Editing a nanobody against CTP synthetase from Halobacteria

Target sequence: MTVLITGPDEDGLGDALTDLGIDLVRLNGVATRDSIVDAGIDSADTLVLTDMDDASIIPVAREENPEVRIVTYSRDSLPEYARGQTDLAVDPALLTADVVAEELAEQ

Starting nanobody sequence: EVQLVESGGGVVQPGGSLRLSCAASGFTFSNYAMSWVRQAPGKGPEWVSSISARINITLYADSVKGRFTISRDNSKNTLYLQMNSLRPEDTALYYCARDVFAGRVEDIDVSSQGTLVTVSS

Modelled complex:
């Protein structure tokens, strides 16, 4: 299983995924079409976003890999344009990184 | 056109079980995350559980984890909630919702009208 993560990991989801042995690719800086393609979005199982300022990449990721699972882990609400293209949106204040990572890894 | 219709509510004693169903129509059910939300008398809505659209991710509120199980059958366009070990504080109107941010009821897109679950001795 390969997971791409973009945005800060302040709530620890990326670290929790790594602790479970998930093959995690961290994107530094602003998420763009080029950066997600370079990171391997076309073969990734899951894309995780933690910064909703990057939410505009969601439709791009769906275009590049129609089968990719798209999950957000952010305290901010998902913008309207992304709701139909995101598989799951989780609030870190309500569910801890360990819980979410275990659920993602069980797939 | 989009409709969510739930069933399975009723009266049950503490420690009992109920299974709720939610039938979806008017949209491609398999493309959407689905959630159960409940509203106790005189209280605001409370997120209960969510299940992802295309992946087998299930999430639960702490208050129901280990007692409730969310599932879906995409061939029947149906969402389920198996509720075991019911407690009086589980008494609420339960409804299903499409595209709900886990833990955020303000992100509800479409919801059903609700089915009453009463847990009393």
């Amino acid at each position: 299983m390969t997971v791409l993560i973009t945005g800060p990991d302040e709530d620890g989801l990326g670290d929790a995924l790594t602790d479970l042995g998930i093959d995690l690719v961290r994107l530094n800086g602003v998420a763009t079409r080029d950066s997600i393609v370079d990171a391997g979005i076309d073969s990734a199982d899951t894309l995780v976003l933690t910064d909703m300022d990057d939410a505009s990449i969601i439709p791009v990721a769906r275009e590049e890999n129609p089968e990719v699972r798209i999950v957000t882990y952010s305290r901010d609400s998902l913008p309207e344009y992304a709701r139909g293209q995101t598989d799951l949106a989780v609030d870190p204040a309500l569910l801890t990184a360990d819980v979410v990572a275990e659920e993602l890894a069980e797939q | 056109e989009v409709q969510l219709v739930e069933s399975g509510g009723g009266v049950v004693q503490p420690g009992g079980s109920l299974r709720l169903s939610c039938a979806a129509s008017g949209f491609t059910f398999s493309n959407y995350a689905m959630s159960w939300v409940r509203q106790a008398p005189g209280k605001g809505p409370e997120w209960v559980s969510s299940i992802s659209a295309r992946i087998n991710i299930t999430l639960y509120a702490d208050s129901v984890k280990g007692r409730f199980t969310i599932s879906r059958d995409n061939s029947k366009n149906t969402l389920y909630l198996q509720m075991n070990s019911l407690r009086p504080e589980d008494t609420a109107l339960y409804y299903c919702a499409r595209d709900v941010f886990a833990g955020r009821v303000e992100d509800i897109d479409v919801s059903s009208q609700g089915t009453l679950v009463t847990v009393s001795s």

The site on the target centered on the strand L88, A89 and V90, flanked by the acidic loop residues D87 and D91. Around it lay further loops, the basic R62, R69 and R83, and the hydrophobic L94 and L95. All structures and binding effects here were computed, not measured, and could be mistaken.

With R to P at position 54 and T to R at position 58 of the nanobody, the modeled complex seemed far more loosely bound. R54 had hydrogen-bonded to the backbone of target P66, which proline's side chain cannot do, while T58 had only grazed target E103. The mutant could not be placed reliably, and neither edit could be singled out.

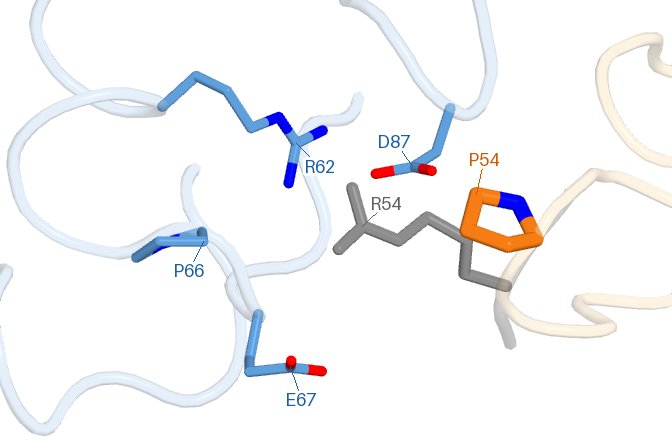
R to P at position 54 near target R62, P66 and D87, with the old side chain gray, the new one orange and target residues blue. The close-ups each come from a single predicted structure, whose polar contacts are dashed; the text follows the consensus of the predictions, so the two can differ.

For the mutant with D to W at position 99 and R to P at position 104, binding was expected to be weaker than that of the current lead, still the starting nanobody. D99 had rested against target R83, and R104 had bonded to the target's R75 backbone and formed a salt bridge with its D91. No dependable pose emerged, but losing that charge pair may have contributed.

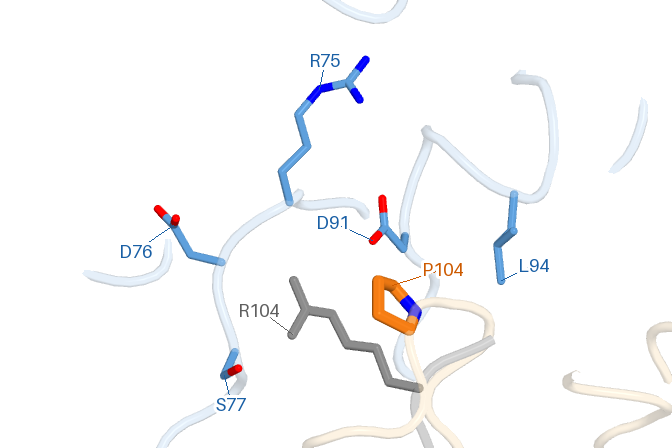
R to P at position 104 near target R75 and D91.

When N to G at position 56 was modeled, the complex was essentially unaffected, and the edit was not kept. Both residues hydrogen-bonded to target Q107 through their own backbone, so the side chain seemed dispensable.

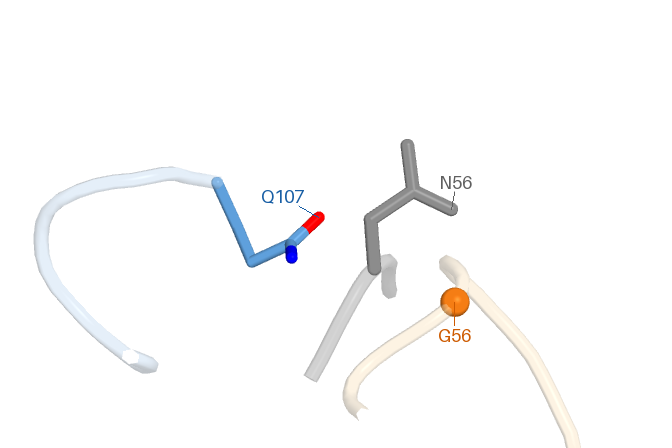
N to G at position 56 beside target Q107.

Making I to R at position 55 and F to R at position 101 was predicted to improve binding greatly, and this mutant became the current lead. Like the isoleucine, R55 lay against target R69, now a like charge, but it added a salt bridge to target D45. F101 had leaned on target A89, whereas R101 stretched along target A89, V90 and D91 and hydrogen-bonded to the backbone of target S74, R75 and D76. Arginine's reach and multiple donors plausibly suited that loop, though the two edits shared the credit. Elsewhere, the nanobody's A33 and S52 settled onto target L88, while N56 and I57 let go of target Q107.

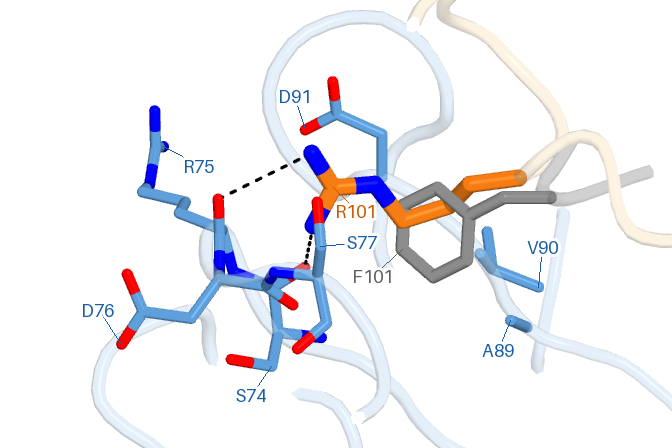
F to R at position 101 among target S74 to S77 and A89 to D91.

In predicted binding, R to P at position 55 with R to L at position 101 made the nanobody far inferior to the current lead. P55 held no lasting contact, and L101 touched only target A89. The salt bridge and loop hydrogen bonds were gone, supporting the idea that at least one arginine mattered.

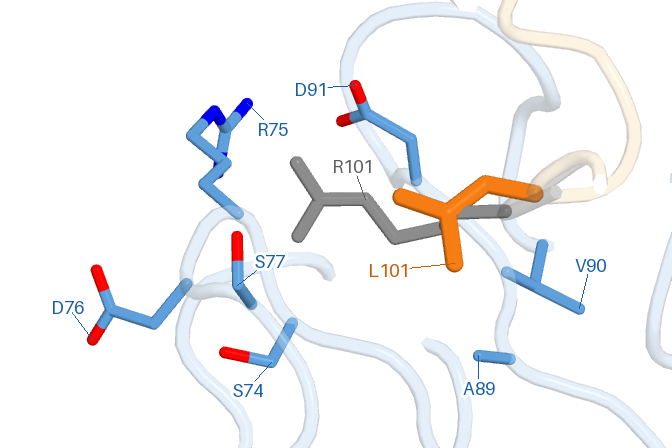
R to L at position 101 among target S74 to S77 and A89 to D91.

With S to K at position 50, the computed complex seemed much more loosely bound. S50 had merely brushed target L88, and the mutant found no convincing pose. A long, charged side chain probably fitted poorly beside that leucine.

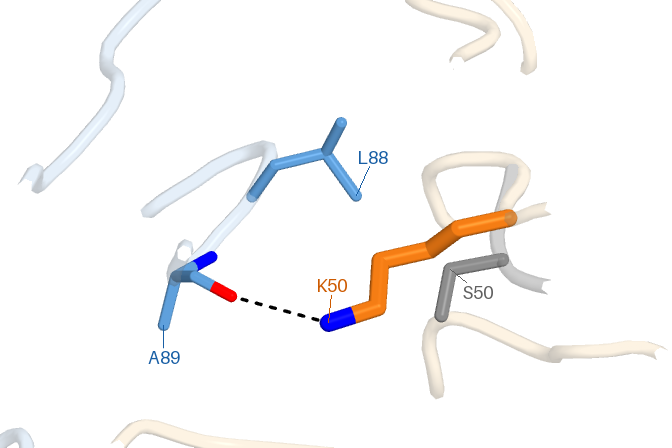
S to K at position 50 near target L88 and A89.

For the mutant with R to K at position 54 and D to S at position 109, expected binding was stronger, and it became the current lead. K54 kept the hydrogen bond to the target's P66 backbone and still lay against target D87 and near target R62, but lost arginine's salt bridge to D87. Position 109 hardly reached target R83 in either form. New packing appeared between nanobody Y32 and target R83 and between nanobody R101 and target D76, but contacts at the edited positions did not explain the gain.

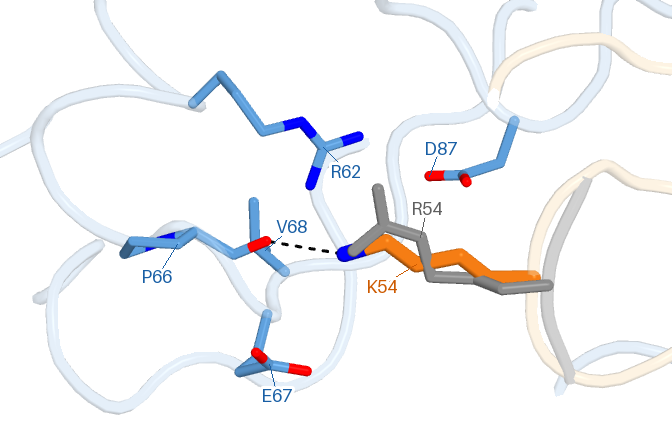
R to K at position 54 near target R62, P66 and D87.

When D to S at position 99 and S to I at position 109 were modeled, the complex was severely destabilized, with no trustworthy pose. D99 had packed against target R83, which S109 only skimmed. Removing a negative charge near that arginine was a plausible cause, although the isoleucine could also have interfered.

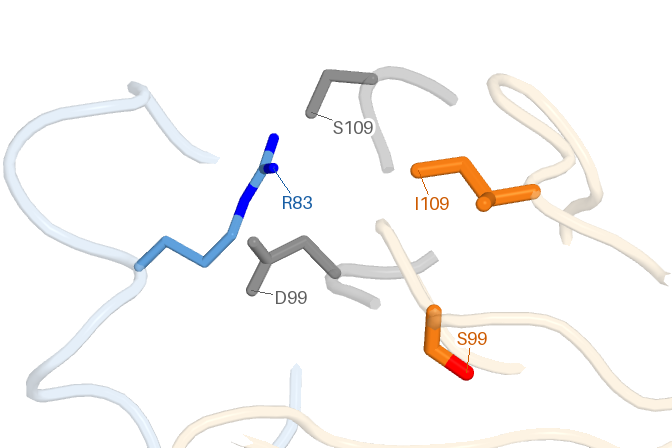
D to S at position 99 and S to I at position 109 beside target R83.

Making I to L at position 51 and A to K at position 102 was predicted to compromise binding badly. Position 51 lost its faint touch on target L88. A102 had nestled against target V90 and made backbone-to-backbone hydrogen bonds with target A89 and D91, whereas K102 met only target L94 in a shifted pose. Such close backbone pairing may need a small side chain.

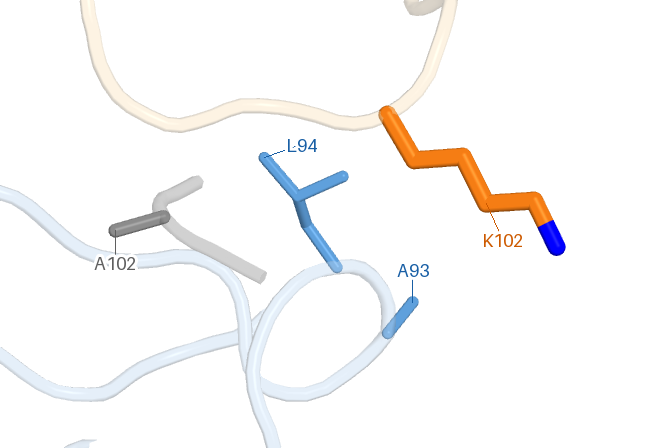
A to K at position 102 near target A93 and L94, with the old binder laid onto the new pose.

In computed binding, S to Y at position 52 with D to G at position 99 left the nanobody far inferior to the current lead. S52 had sat against target L88 and D99 against target R83. The mutant's placement was uncertain, so crowding by tyrosine and loosening of the loop by glycine remained guesses.

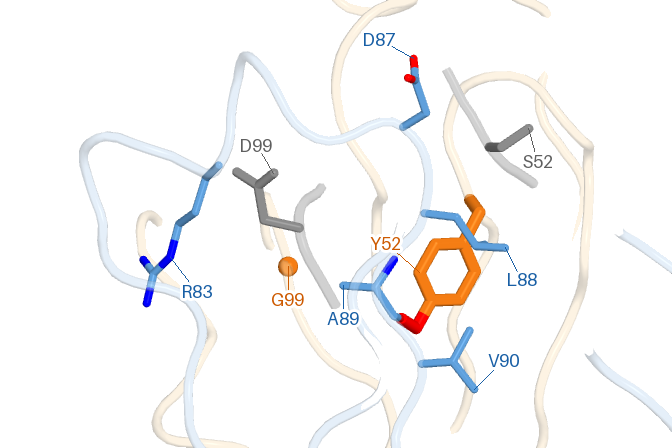
S to Y at position 52 and D to G at position 99 near target R83 and L88.

With D to H at position 99 alone, the modeled complex seemed far more loosely bound and had no reliable pose. This mutant isolated the position, suggesting that a small acidic residue suited the space beside target R83 better than a larger, mostly neutral ring.

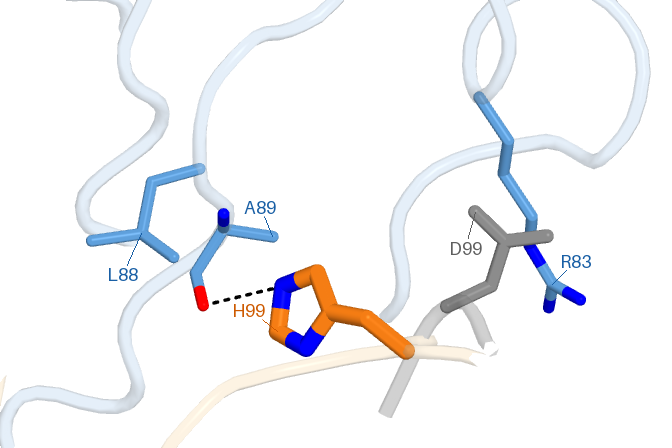
D to H at position 99 near target R83, L88 and A89.

For the mutant with K to L at position 54 and A to N at position 102, binding was expected to be much weaker than the current lead's. No clear pose resulted. Leucine could not supply lysine's hydrogen bond to target P66, and asparagine may have crowded the backbone pairing around target V90.

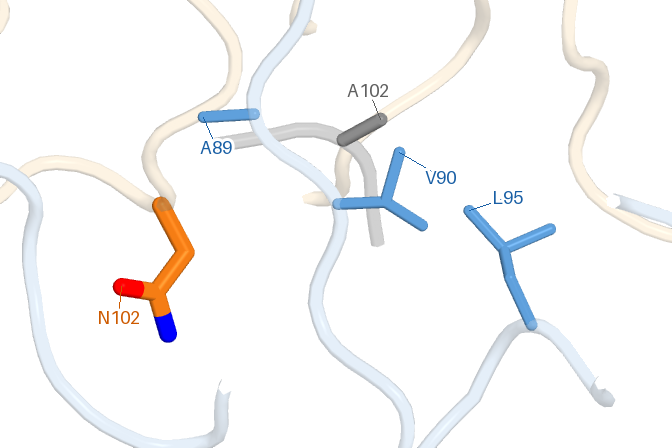
A to N at position 102 near target A89, V90 and L95, with the mutant laid onto the earlier design's pose.

When A to H at position 53 and K to N at position 54 were modeled, the complex was strongly destabilized. H53 still touched and hydrogen-bonded to target D87, but alanine's backbone-to-backbone bond with it was lost. The shorter N54 gave up target P66 and scarcely reached D87. New bonds from nanobody T58 to target Q107 apparently did not compensate.

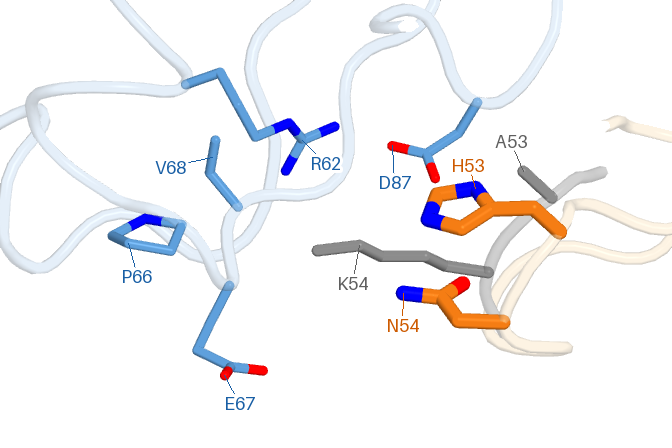
A to H at position 53 and K to N at position 54 near target R62, P66 and D87.

In predicted binding, S to L at position 52 with R to L at position 101 put the nanobody far below the current lead, without a credible pose. L101 had no side-chain donors for the target's S74 to D76 backbone, and L52 may have been too bulky where serine had met target L88.

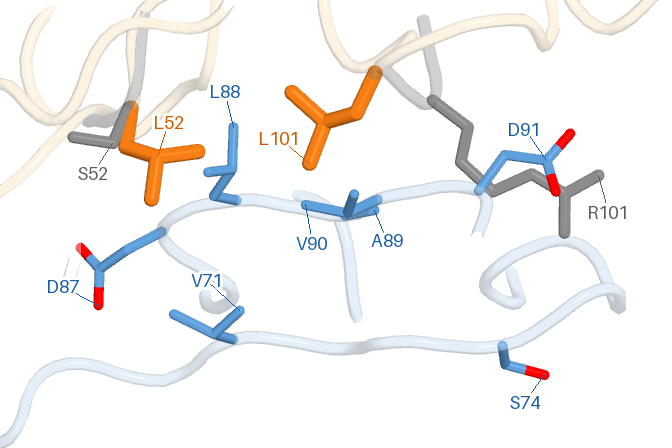
S to L at position 52 and R to L at position 101 near target S74, L88 and D91, with the mutant laid onto the earlier design's pose.

With N to Y at position 31, the modeled complex seemed about as tightly bound, and the edit was not kept. N31 had lightly touched target R83, G84 and T86, while Y31 rested on G84. The larger ring seemed to be tolerated without adding much.

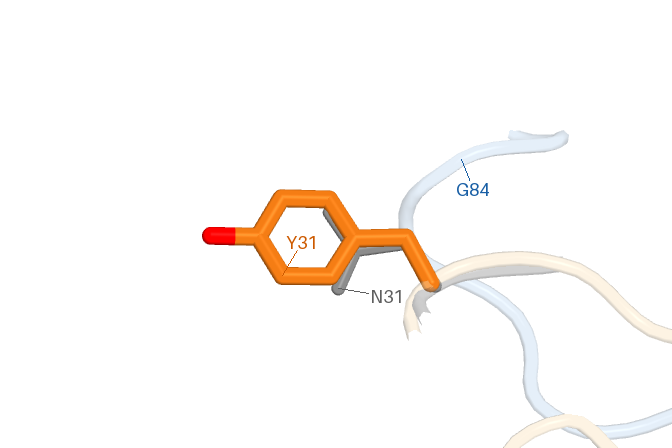
N to Y at position 31 beside target G84.

For the mutant with A to Q at position 33, binding was expected to be stronger, and it became the current lead. Q33 kept alanine's contact with target L88, extended onto target A89 and hydrogen-bonded to its backbone. The longer neutral amide probably helped by satisfying a polar group on the strand. Nanobody R101 also gained a salt bridge with target D91 and contact with target S77, while giving up packing against target R75 and V90.

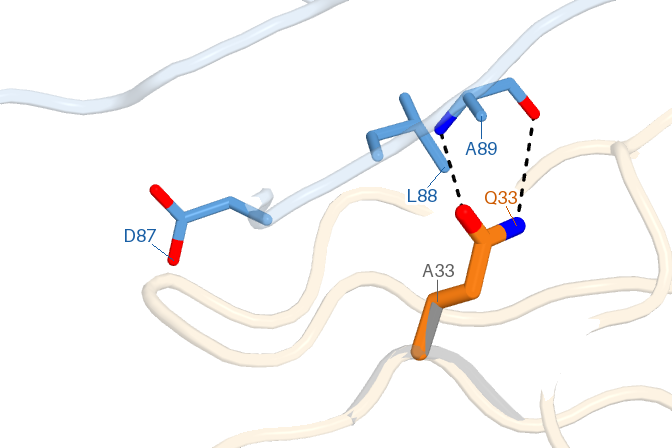
A to Q at position 33 near target D87, L88 and A89.

That mutant was the best overall, predicted to bind far better than the start, with a confidently modeled interface. It carried five new residues: Q33, K54, R55, R101 and S109.

Final nanobody sequence: EVQLVESGGGVVQPGGSLRLSCAASGFTFSNYQMSWVRQAPGKGPEWVSSISAKRNITLYADSVKGRFTISRDNSKNTLYLQMNSLRPEDTALYYCARDVRAGRVEDISVSSQGTLVTVSS

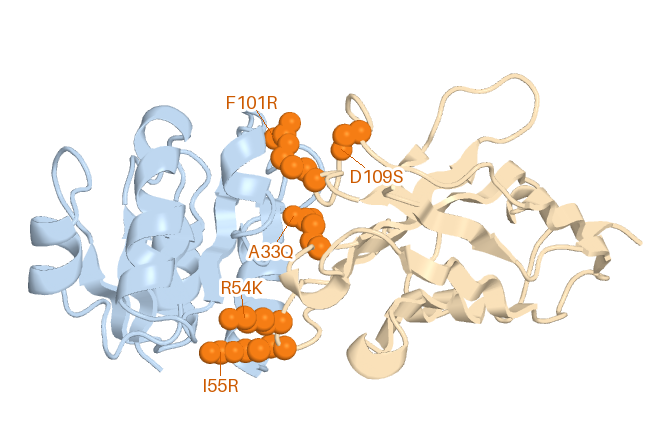
The whole final complex, with the target pale blue, the nanobody pale orange and side chains that differ from the start as orange spheres.

The predictions favored a binder that hydrogen-bonded to the target's backbone from D87 to D91, using small residues at positions 53 and 102 and a glutamine at 33. They also favored long basic side chains: lysine at 54 for target P66 and, introduced as a pair, arginine at 55 for target D45 and at 101 for the target's S74 to D76 loop. Aspartate was preferred at 99 beside target R83. The binder's R104 paired with target D91, while its hydrophobic W47 and L59, never edited, covered the patch around target L95.

The predictions disfavored lysine at 50 and histidine at 99, each tested alone. Less directly, through paired edits, they argued against other replacements of D99, added bulk at 52, 53 or 102, and proline or leucine in place of the basic side chains that supplied hydrogen bonds and salt bridges.